The starting design is a 119-residue nanobody modelled against a FimD/PapC C-terminal domain-containing protein from Morganellaceae.

Target sequence: MKKGYKLLITLKTPDNKEIPLGAKATMGGDTEYLVSNFNTLYFIADKEKGDIRVTWKQDGNMQQCIIRYDITGTLPTNGIYITKLNCQREI

Starting nanobody: QVQLVESGGGLVQAGGSLRLSCAASGIIFSIFAMGWYRQAPGKERELVAGIAFLFGLEYYADSVKGRFTISRDNAKNTVYLQMNSLKPEDTAVYYCAALVVLDRIRDYWGQGTQVTVSS

Predicted starting complex, target first:
């Protein structure tokens, strides 16, 4: 199995709205992760940097935002990379 | 496995105070955050306050800033929500929640405690 980077990301949105619990996060592979309590995403990535797409339904419409992370040169805490990142609407 | 036991809800007059408690037991070293959500009838569940254990970072909803304070007692693995200057719009079921990370992330919830603020 390839080495993975365990990311624990606190998500911020530009409009301060909470991302719904259970919003789906992926980097385009088959594996999906769900946004948990407190706007927090646990994601195992195969790269030190990349884009994670978060999607959810609101009023029947698909919503999405993008997390751009980069842990290059940082040290994990107890094997987990912990950070806060904006989840930006795609333009 | 984590278990959450809530206490401290009840009926209080506007302007009064309540203190909610949530005691965690089980695999306590795996808890990364704890806090409180609330849900009033006919409304969506909303974040009230949370605390990230590793950073000591506190989160508050705008509607409760300056009135509510979240705190932690590490010796008892208990989180408190001090609610001051209560308003009728604070009436809701308050749920303790915990974020646990082991081999995967897991969300745990308490059963909820009713807070009713009379005018």
């Amino acid at each position: 199995m390839k080495k993975g980077y365990k990311l624990l990301i606190t998500l911020k949105t530009p409009d301060n709205k909470e991302i719904p619990l259970g919003a789906k996060a992926t980097m385009g592979g088959d594996t999906e992760y769900l946004v948990s309590n407190f706007n927090t995403l646990y994601f195992i990535a195969d790269k030190e940097k990349g884009d994670i797409r978060v999607t959810w339904k609101q009023d029947g419409n698909m919503q999405q935002c993008i997390i751009r992370y980069d842990i290059t040169g940082t040290l994990p805490t107890n094997g987990i990379y912990i950070t806060k990142l904006n989840c930006q609407r795609e333009i | 496995q984590v278990q959450l036991v809530e206490s401290g809800g009840g009926l209080v007059q506007a302007g009064g105070s309540l203190r909610l408690s949530c005691a965690a037991s089980g695999i306590i070293f795996s808890i990364f955050a704890m806090g409180w959500y609330r849900q009033a009838p006919g409304k969506e569940r909303e974040l009230v306050a949370g605390i990230a254990f590793l950073f000591g970072l506190e989160y508050y909803a705008d509607s409760v800033k300056g009135r509510f304070t979240i705190s932690r007692d590490n010796a008892k693995n208990t989180v408190y929500l001090q609610m001051n200057s209560l308003k009728p719009e604070d009436t809701a079921v308050y749920y303790c929640a915990a974020l646990v990370v082991l081999d995967r992330i897991r969300d745990y919830w308490g059963q909820g405690t009713q807070v009713t603020v009379s005018s």

Structures and changes in binding are all computed, with nothing measured in the lab. Numbering is sequential along each chain.

The binder lies across the target's strands and a neighbouring loop. Its Ala33, Tyr37, Leu47, Ala97 and Leu99 surround target Phe38, while its Phe32, Leu54 and Phe55 meet target Ile82. Binder Tyr37 and Asp107 hydrogen-bond to the target, and CDR3 reaches target Leu8 and Tyr42.

Each trial modifies the reference, the best design so far. Swapped residues belong to the binder, and the residues they touch belong to the target.

Trial 1. What follows from p.Tyr59Arg in CDR2 and p.Val101Phe in CDR3, where Tyr59 grazes Thr10 and Val101 rests on Leu8?

Result: Computed binding goes up, and both swaps enter the reference. Arg59 hydrogen-bonds to Asn16 and lies against Asn39, while Phe101 reaches Tyr42 and Ile80. A long polar chain plausibly suits the loops, and a ring the hydrophobic strand surface. Either could be responsible.

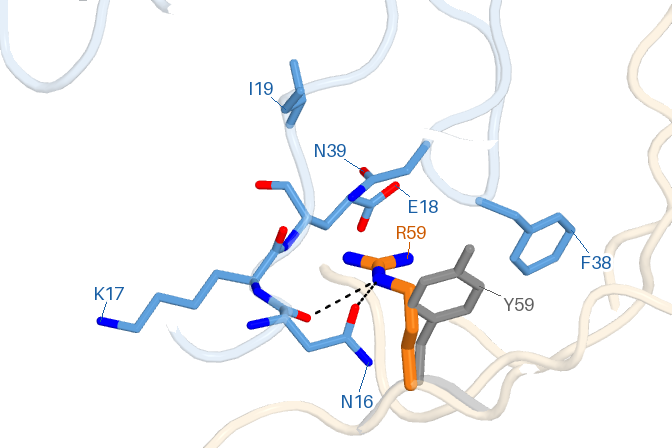
p.Tyr59Arg near target Asn16 and Asn39, overlaid with the old side chain gray, the new one orange and target residues blue. These views use one predicted model apiece and draw its polar contacts as dashes; a bond that most other predictions lack is treated as absent in the text.

Trial 2. How do p.Phe55Gly, p.Arg59Ser and p.Ala97Arg fare? Phe55 covers Thr10, Ile82, Thr83 and Lys84, Arg59 bonds to Asn16, and Ala97 touches Phe38.

Result: They are predicted to impair binding severely, leaving no reliable pose. Losing a ring, shortening a polar chain and crowding Phe38 with a charge could each contribute.

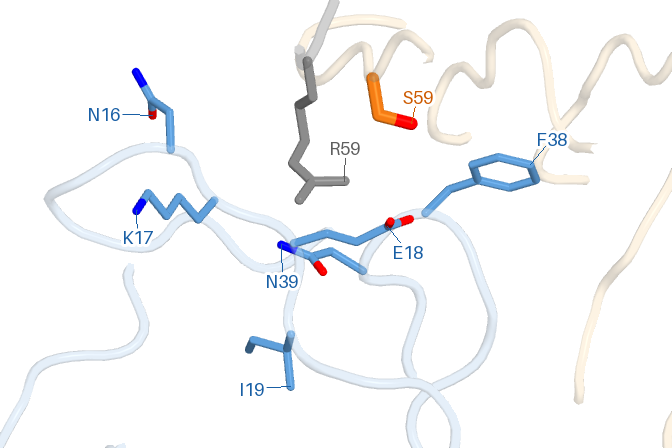
p.Arg59Ser with target Asn16, Glu18 and Asn39.

Trial 3. What about p.Met34Arg, p.Gly35Tyr and p.Leu57Trp? In CDR1, Met34 and Gly35 skim Phe38, while Leu57 in CDR2 brushes Thr10, Lys12 and Lys84.

Result: Computed binding falls sharply, and the binder cannot be placed with confidence. These lightly touching positions may lack room, and since residue 34 usually points into a nanobody's core, arginine could disturb the fold.

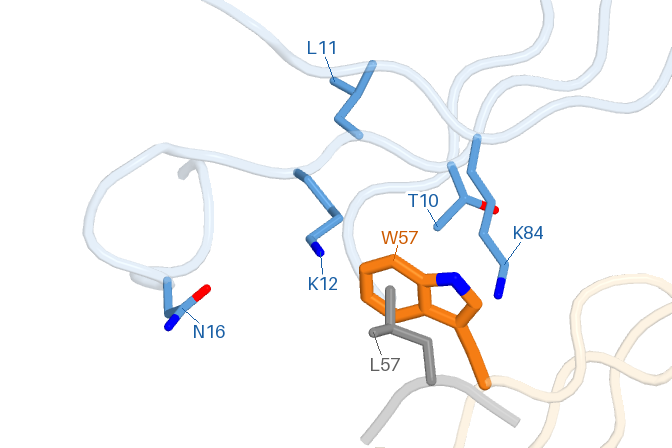
p.Leu57Trp beside target Thr10, Lys12 and Lys84.

Trial 4. Leu57 has only those light contacts, and Phe101 lies on Tyr42 and Ile80. What do p.Leu57Asn and p.Phe101Thr do?

Result: The pair is predicted to be strongly deleterious, with no dependable pose. Small, polar threonine probably cannot replace the ring's hydrophobic contact, though Asn57 may share the blame.

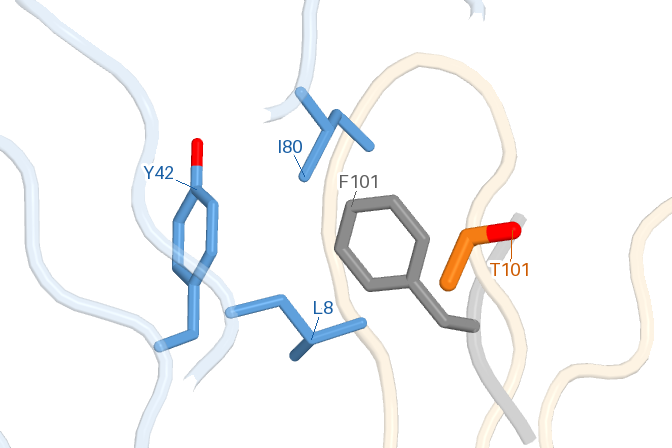
p.Phe101Thr with target Leu8, Tyr42 and Ile80.

Trial 5. What happens with p.Gly35Gln, at the edge of Phe38, and p.Phe55Gly, where the ring spans Thr10 and Ile82 to Lys84?

Result: Computed binding drops steeply and the pose becomes uncertain. Glycine would leave the strand patch uncovered, while glutamine may crowd the space near Phe38.

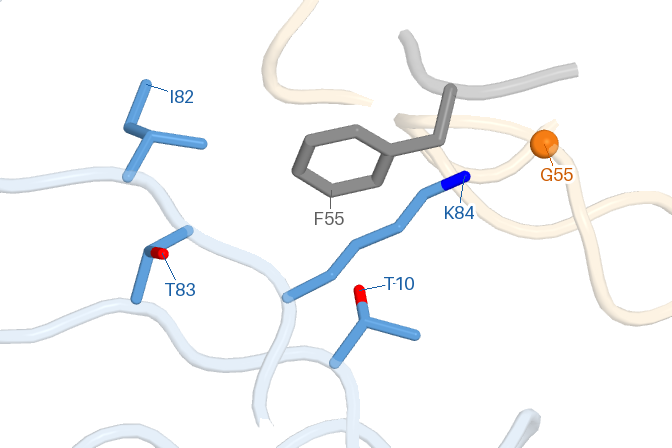
p.Phe55Gly facing target Thr10, Ile82, Thr83 and Lys84.

Trial 6. What comes of p.Phe32His, p.Phe55Val and p.Leu99His? Phe32 touches Leu8, Thr40 and Ile82, Phe55 covers its strand patch, and Leu99 meets Ser36, Asn37, Phe38 and Thr40.

Result: A large loss of binding is predicted, without a trustworthy pose. Three hydrophobic contacts become smaller or more polar at once, which likely weakens the centre of the interface.

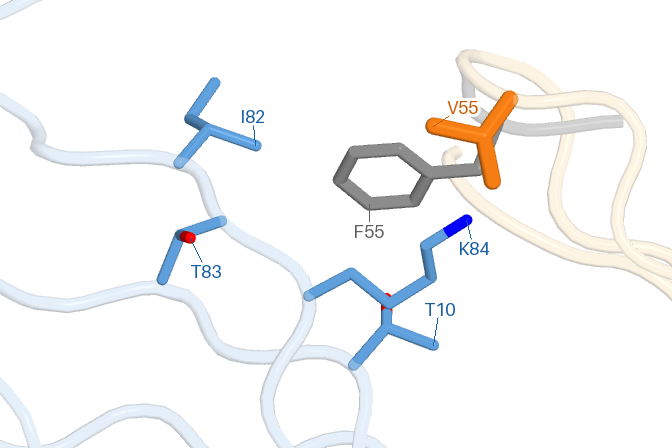
p.Phe55Val overlaid near target Thr10, Ile82 and Lys84.

Trial 7. How does the binder respond to p.Phe32Ile, p.Arg104Gly and p.Ile105Leu? Phe32 contacts Leu8, Thr40 and Ile82, Arg104 has no stable partner, and Ile105 sits on Ser36 and Tyr42.

Result: The set is predicted to improve binding and is carried forward. Ile32 keeps only Leu8, and Gly104 grazes Tyr42, but Leu105 adds Leu8, Thr40 and Leu41 to the old contacts. Leucine's different branching may fit these strands better, although no swap is tested alone.

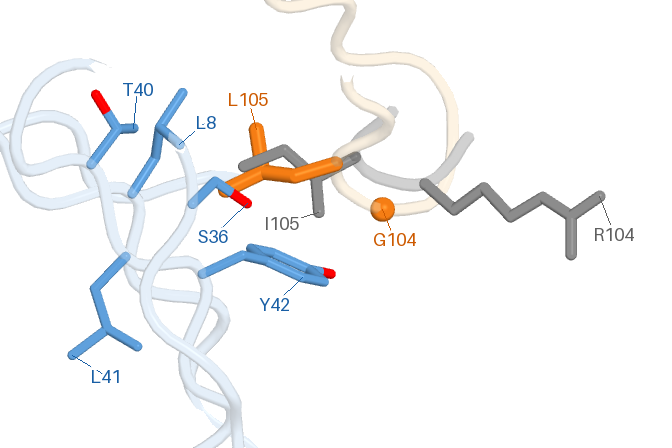
p.Ile105Leu and p.Arg104Gly with target Leu8, Ser36, Thr40, Leu41 and Tyr42.

Trial 8. Gly35 still skims Phe38, and Phe55 still spans Thr10 and Ile82 to Lys84. What is the effect of p.Gly35Pro and p.Phe55Tyr?

Result: Computed binding goes down markedly. Pro35 presses on Phe38, and Tyr55 bonds to the Thr83 backbone but leaves Thr10. Binder Tyr37 loses its packing on Phe38 and its bond to Asn37, and binder Arg59 loses a bond to the Leu11 backbone. Proline may distort the binder's strand and shift these neighbours.

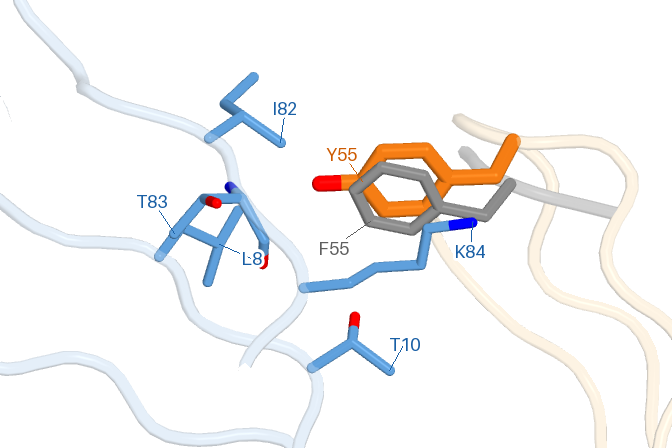
p.Phe55Tyr beside target Thr10, Ile82, Thr83 and Lys84.

Trial 9. What do p.Ala97Val and p.Leu105Ser bring, with Ala97 against Phe38 and Leu105 among Leu8, Ser36, Thr40, Leu41 and Tyr42?

Result: They are predicted to be highly deleterious, and no credible pose emerges. Serine probably leaves leucine's niche unfilled, and valine may be too bulky beside Phe38.

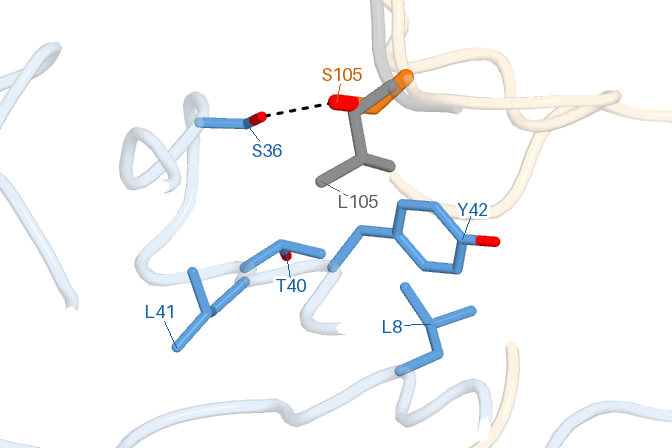
p.Leu105Ser with target Leu8, Thr40 and Tyr42.

Trial 10. Ile32 touches Leu8, and Phe55 covers Thr10 and Ile82 to Lys84. How do p.Ile32Thr and p.Phe55His compare?

Result: Computed binding goes down. Thr32 has no lasting contact, and His55 retains only Lys84. Both more polar replacements seem poorly suited to the hydrophobic surface of Leu8 and Ile82.

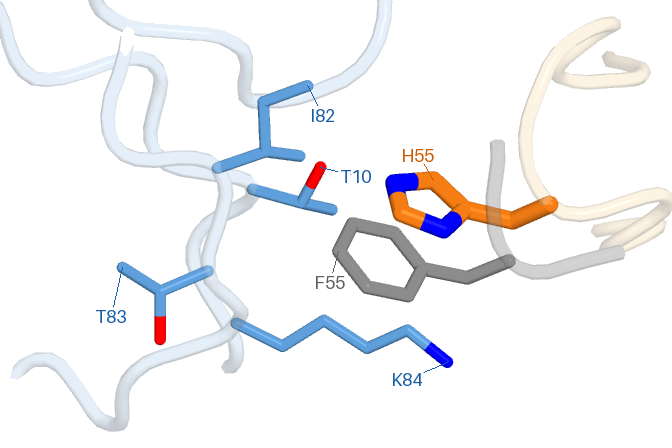
p.Phe55His near target Ile82 and Lys84.

Trial 11. What if p.Gly35Asp, bordering Phe38, accompanies p.Phe101Thr, where the ring now meets Leu8, Tyr42 and Ile80?

Result: The swaps are predicted to impair binding greatly, and the pose is unresolved. Burying a charge beside Phe38 could be costly, as could losing the ring.

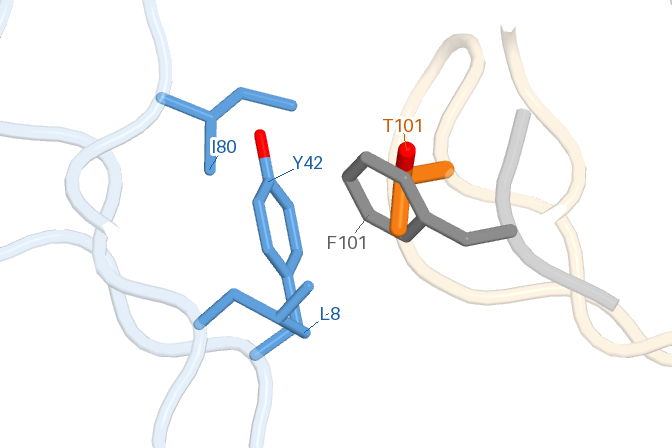
p.Phe101Thr facing target Leu8, Tyr42 and Ile80.

Trial 12. In CDR3, Gly104 brushes Tyr42, and Asp107 bonds to both the side chain and backbone of Asn37. What follows from p.Gly104Ser and p.Asp107Tyr?

Result: The prediction is deleterious. Ser104 still only brushes Tyr42, and Tyr107 touches Asn37 without either hydrogen bond. Binder Leu99 and Leu105 lose Ser36, suggesting that the bulky ring nudges CDR3 aside.

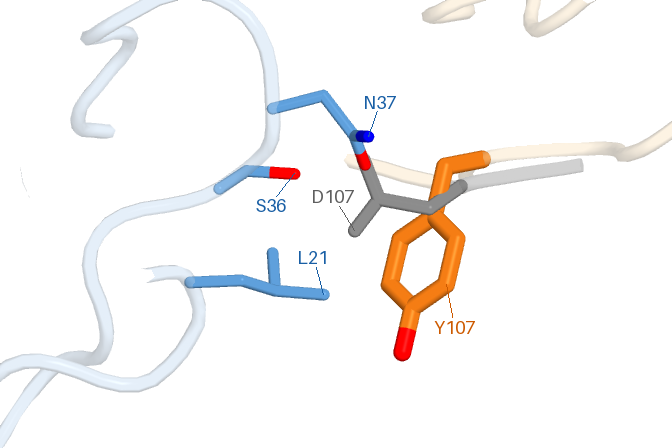
p.Asp107Tyr with target Ser36 and Asn37.

Trial 13. What about p.Ile32Thr and p.Met34Phe in CDR1, where Ile32 rests on Leu8 and Met34 scarcely reaches Phe38?

Result: Computed binding declines. Thr32 again lets go of Leu8, Phe34 adds no real contact, and binder Trp109 leaves Asn37. The repeat suggests that position 32 needs a hydrophobic side chain, though threonine is never tried alone.

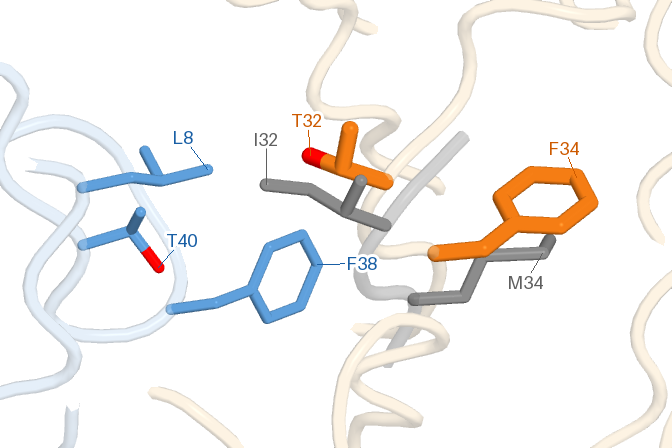
p.Ile32Thr and p.Met34Phe near target Leu8, Phe38 and Thr40.

Trial 14. Arg59 bonds to the Leu11 backbone and touches Asn39, while Leu105 fills its niche between Leu8 and Tyr42. How do p.Arg59Tyr and p.Leu105Glu fare?

Result: Predicted binding is much weaker. Tyr59 keeps both contacts, and Glu105 stays in place, bonding to Ser36 and the Tyr42 backbone, while binder Leu99 loses Phe38. The new bonds may not repay the cost of burying a charge among hydrophobic residues.

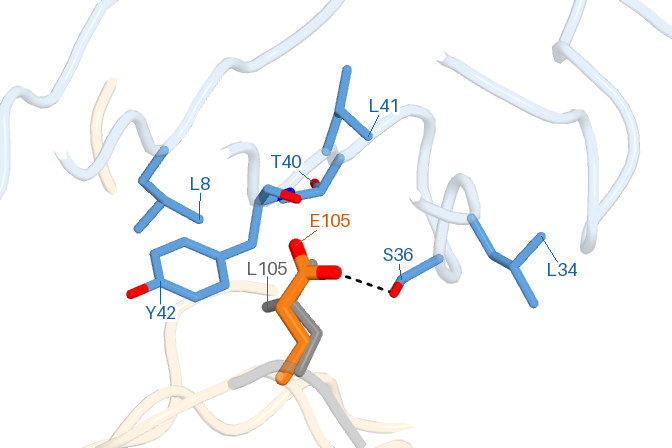
p.Leu105Glu among target Leu8, Ser36, Leu41 and Tyr42.

Trial 15. What happens in CDR2 with p.Gly50Asp and p.Phe55Arg, when Gly50 grazes Phe38 and Phe55 covers the patch around Ile82?

Result: They are predicted to impair binding. Asp50 lies against Phe38, Arg55 finds no stable partner, and binder Arg59 loses Leu11 and Asn39. Charge likely suits neither spot, and target Lys84 may repel the arginine.

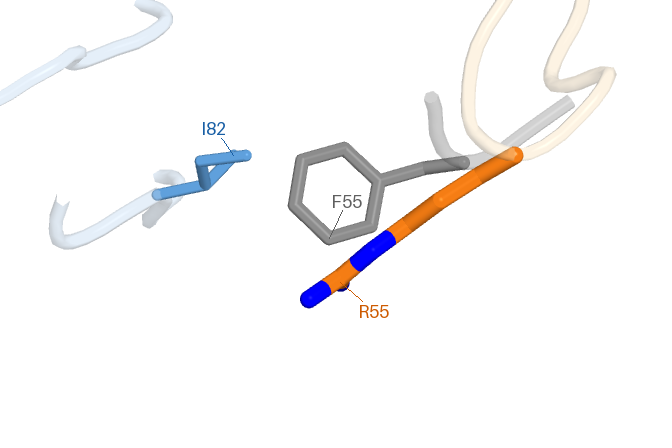
p.Phe55Arg overlaid near target Ile82.

Trial 16. Ala33 touches Phe38, whereas Ala98 makes no consistent contact. What do p.Ala33Val and p.Ala98Gln do?

Result: Computed binding plunges, with no convincing pose. Valine may overfill the space around Phe38, or glutamine may disturb the base of CDR3.

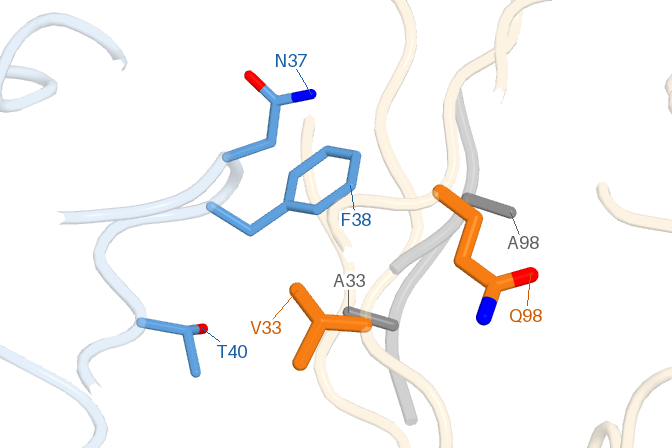
p.Ala33Val and p.Ala98Gln overlaid near target Asn37, Phe38 and Thr40.

Trial 17. What comes of p.Leu54Arg and p.Asp107Thr, where Leu54 leans on Ile82 and Asp107 bonds to Asn37 and its backbone?

Result: The pair is predicted to be beneficial and joins the reference. Arg54 still touches Ile82, and Thr107 keeps the side-chain bond to Asn37 but loses the backbone one. Other contacts disappear too, including binder Tyr37's bond to the Phe38 backbone, so the contacts do not explain the gain.

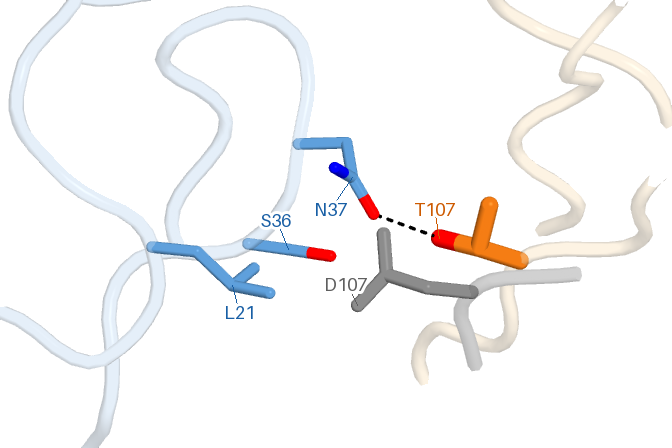
p.Asp107Thr beside target Ser36 and Asn37.

Trial 18. How do p.Arg54Lys, p.Arg59Tyr and p.Leu102Gly play out? Arg54 touches Ile82, Arg59 engages the Leu11 backbone, Glu18 and Asn39, and Leu102 has no regular partner.

Result: Computed binding goes down. Lys54 keeps Ile82, Gly102 stays free, and Tyr59 touches Phe38 and Asn39 but gives up Leu11 and Glu18. Arginine may better complement acidic Glu18, or glycine may loosen CDR3.

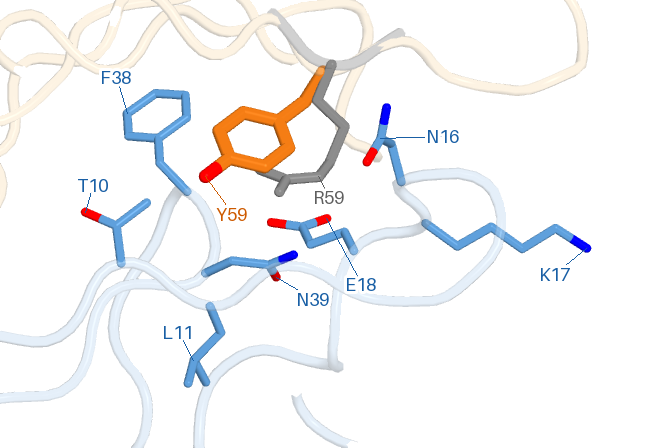
p.Arg59Tyr with target Leu11, Glu18, Phe38 and Asn39.

Trial 19. With Arg54 on Ile82 and Phe55 across Thr10 and Ile82 to Lys84, what is the effect of p.Arg54Met and p.Phe55Trp?

Result: The change is predicted to be neutral, so the reference stands. Met54 keeps Ile82, and Trp55 preserves the ring's contacts while adding a hydrogen bond to Thr10. A large aromatic and a long flexible neighbour appear sufficient here.

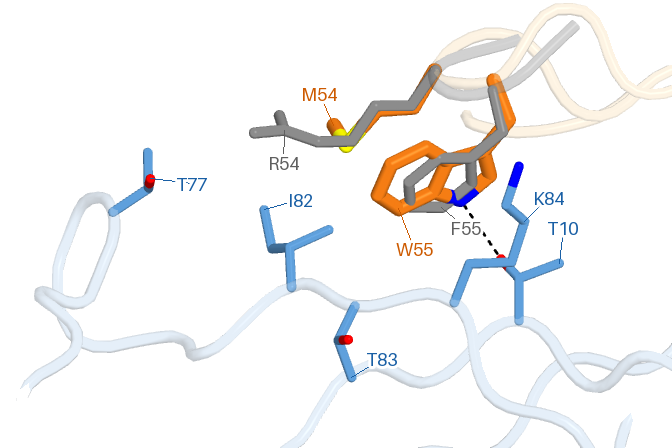
p.Phe55Trp and p.Arg54Met near target Thr10, Ile82 and Lys84.

The best design is that of trial 17, with a confidently modelled interface and far better predicted binding than the start. It carries p.Phe32Ile, p.Leu54Arg, p.Tyr59Arg, p.Val101Phe, p.Arg104Gly, p.Ile105Leu and p.Asp107Thr.

Final nanobody: QVQLVESGGGLVQAGGSLRLSCAASGIIFSIIAMGWYRQAPGKERELVAGIAFRFGLERYADSVKGRFTISRDNAKNTVYLQMNSLKPEDTAVYYCAALVFLDGLRTYWGQGTQVTVSS

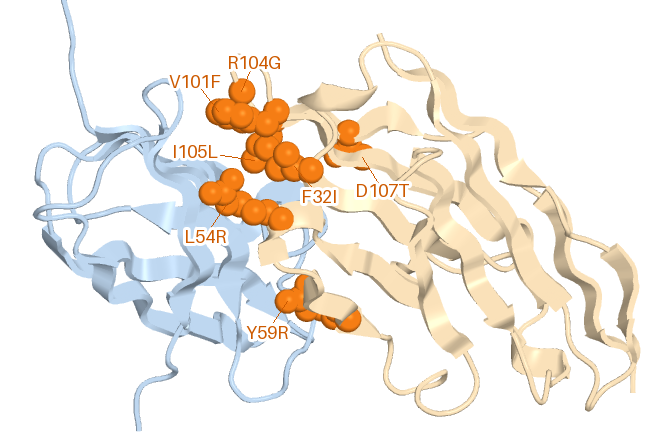
The final complex, with the target pale blue, the binder pale orange and side chains that differ from the start as orange spheres.

What does this target want from a binder? Because every trial combines swaps, preferences at single positions remain inferences. The predictions favor hydrophobic cover for its strands: binder Phe55 or tryptophan over target Thr10 and Ile82 to Lys84, Phe101 on target Leu8, Tyr42 and Ile80, Leu105 between target Leu8 and Tyr42, and Ile32 on target Leu8. Around target Phe38, they favor keeping binder Ala33, Gly35, Gly50 and Ala97 small, with Tyr37, Leu47 and Leu99 completing the enclosure.

Polar groups fit at the margins, with binder Arg59 near target Leu11 and Glu18, compact Thr107 bonding to target Asn37, and Asp62 forming a salt bridge with target Lys17. The predictions disfavor bulk or charge beside target Phe38, and small or charged replacements for the hydrophobic anchors, even when these add hydrogen bonds.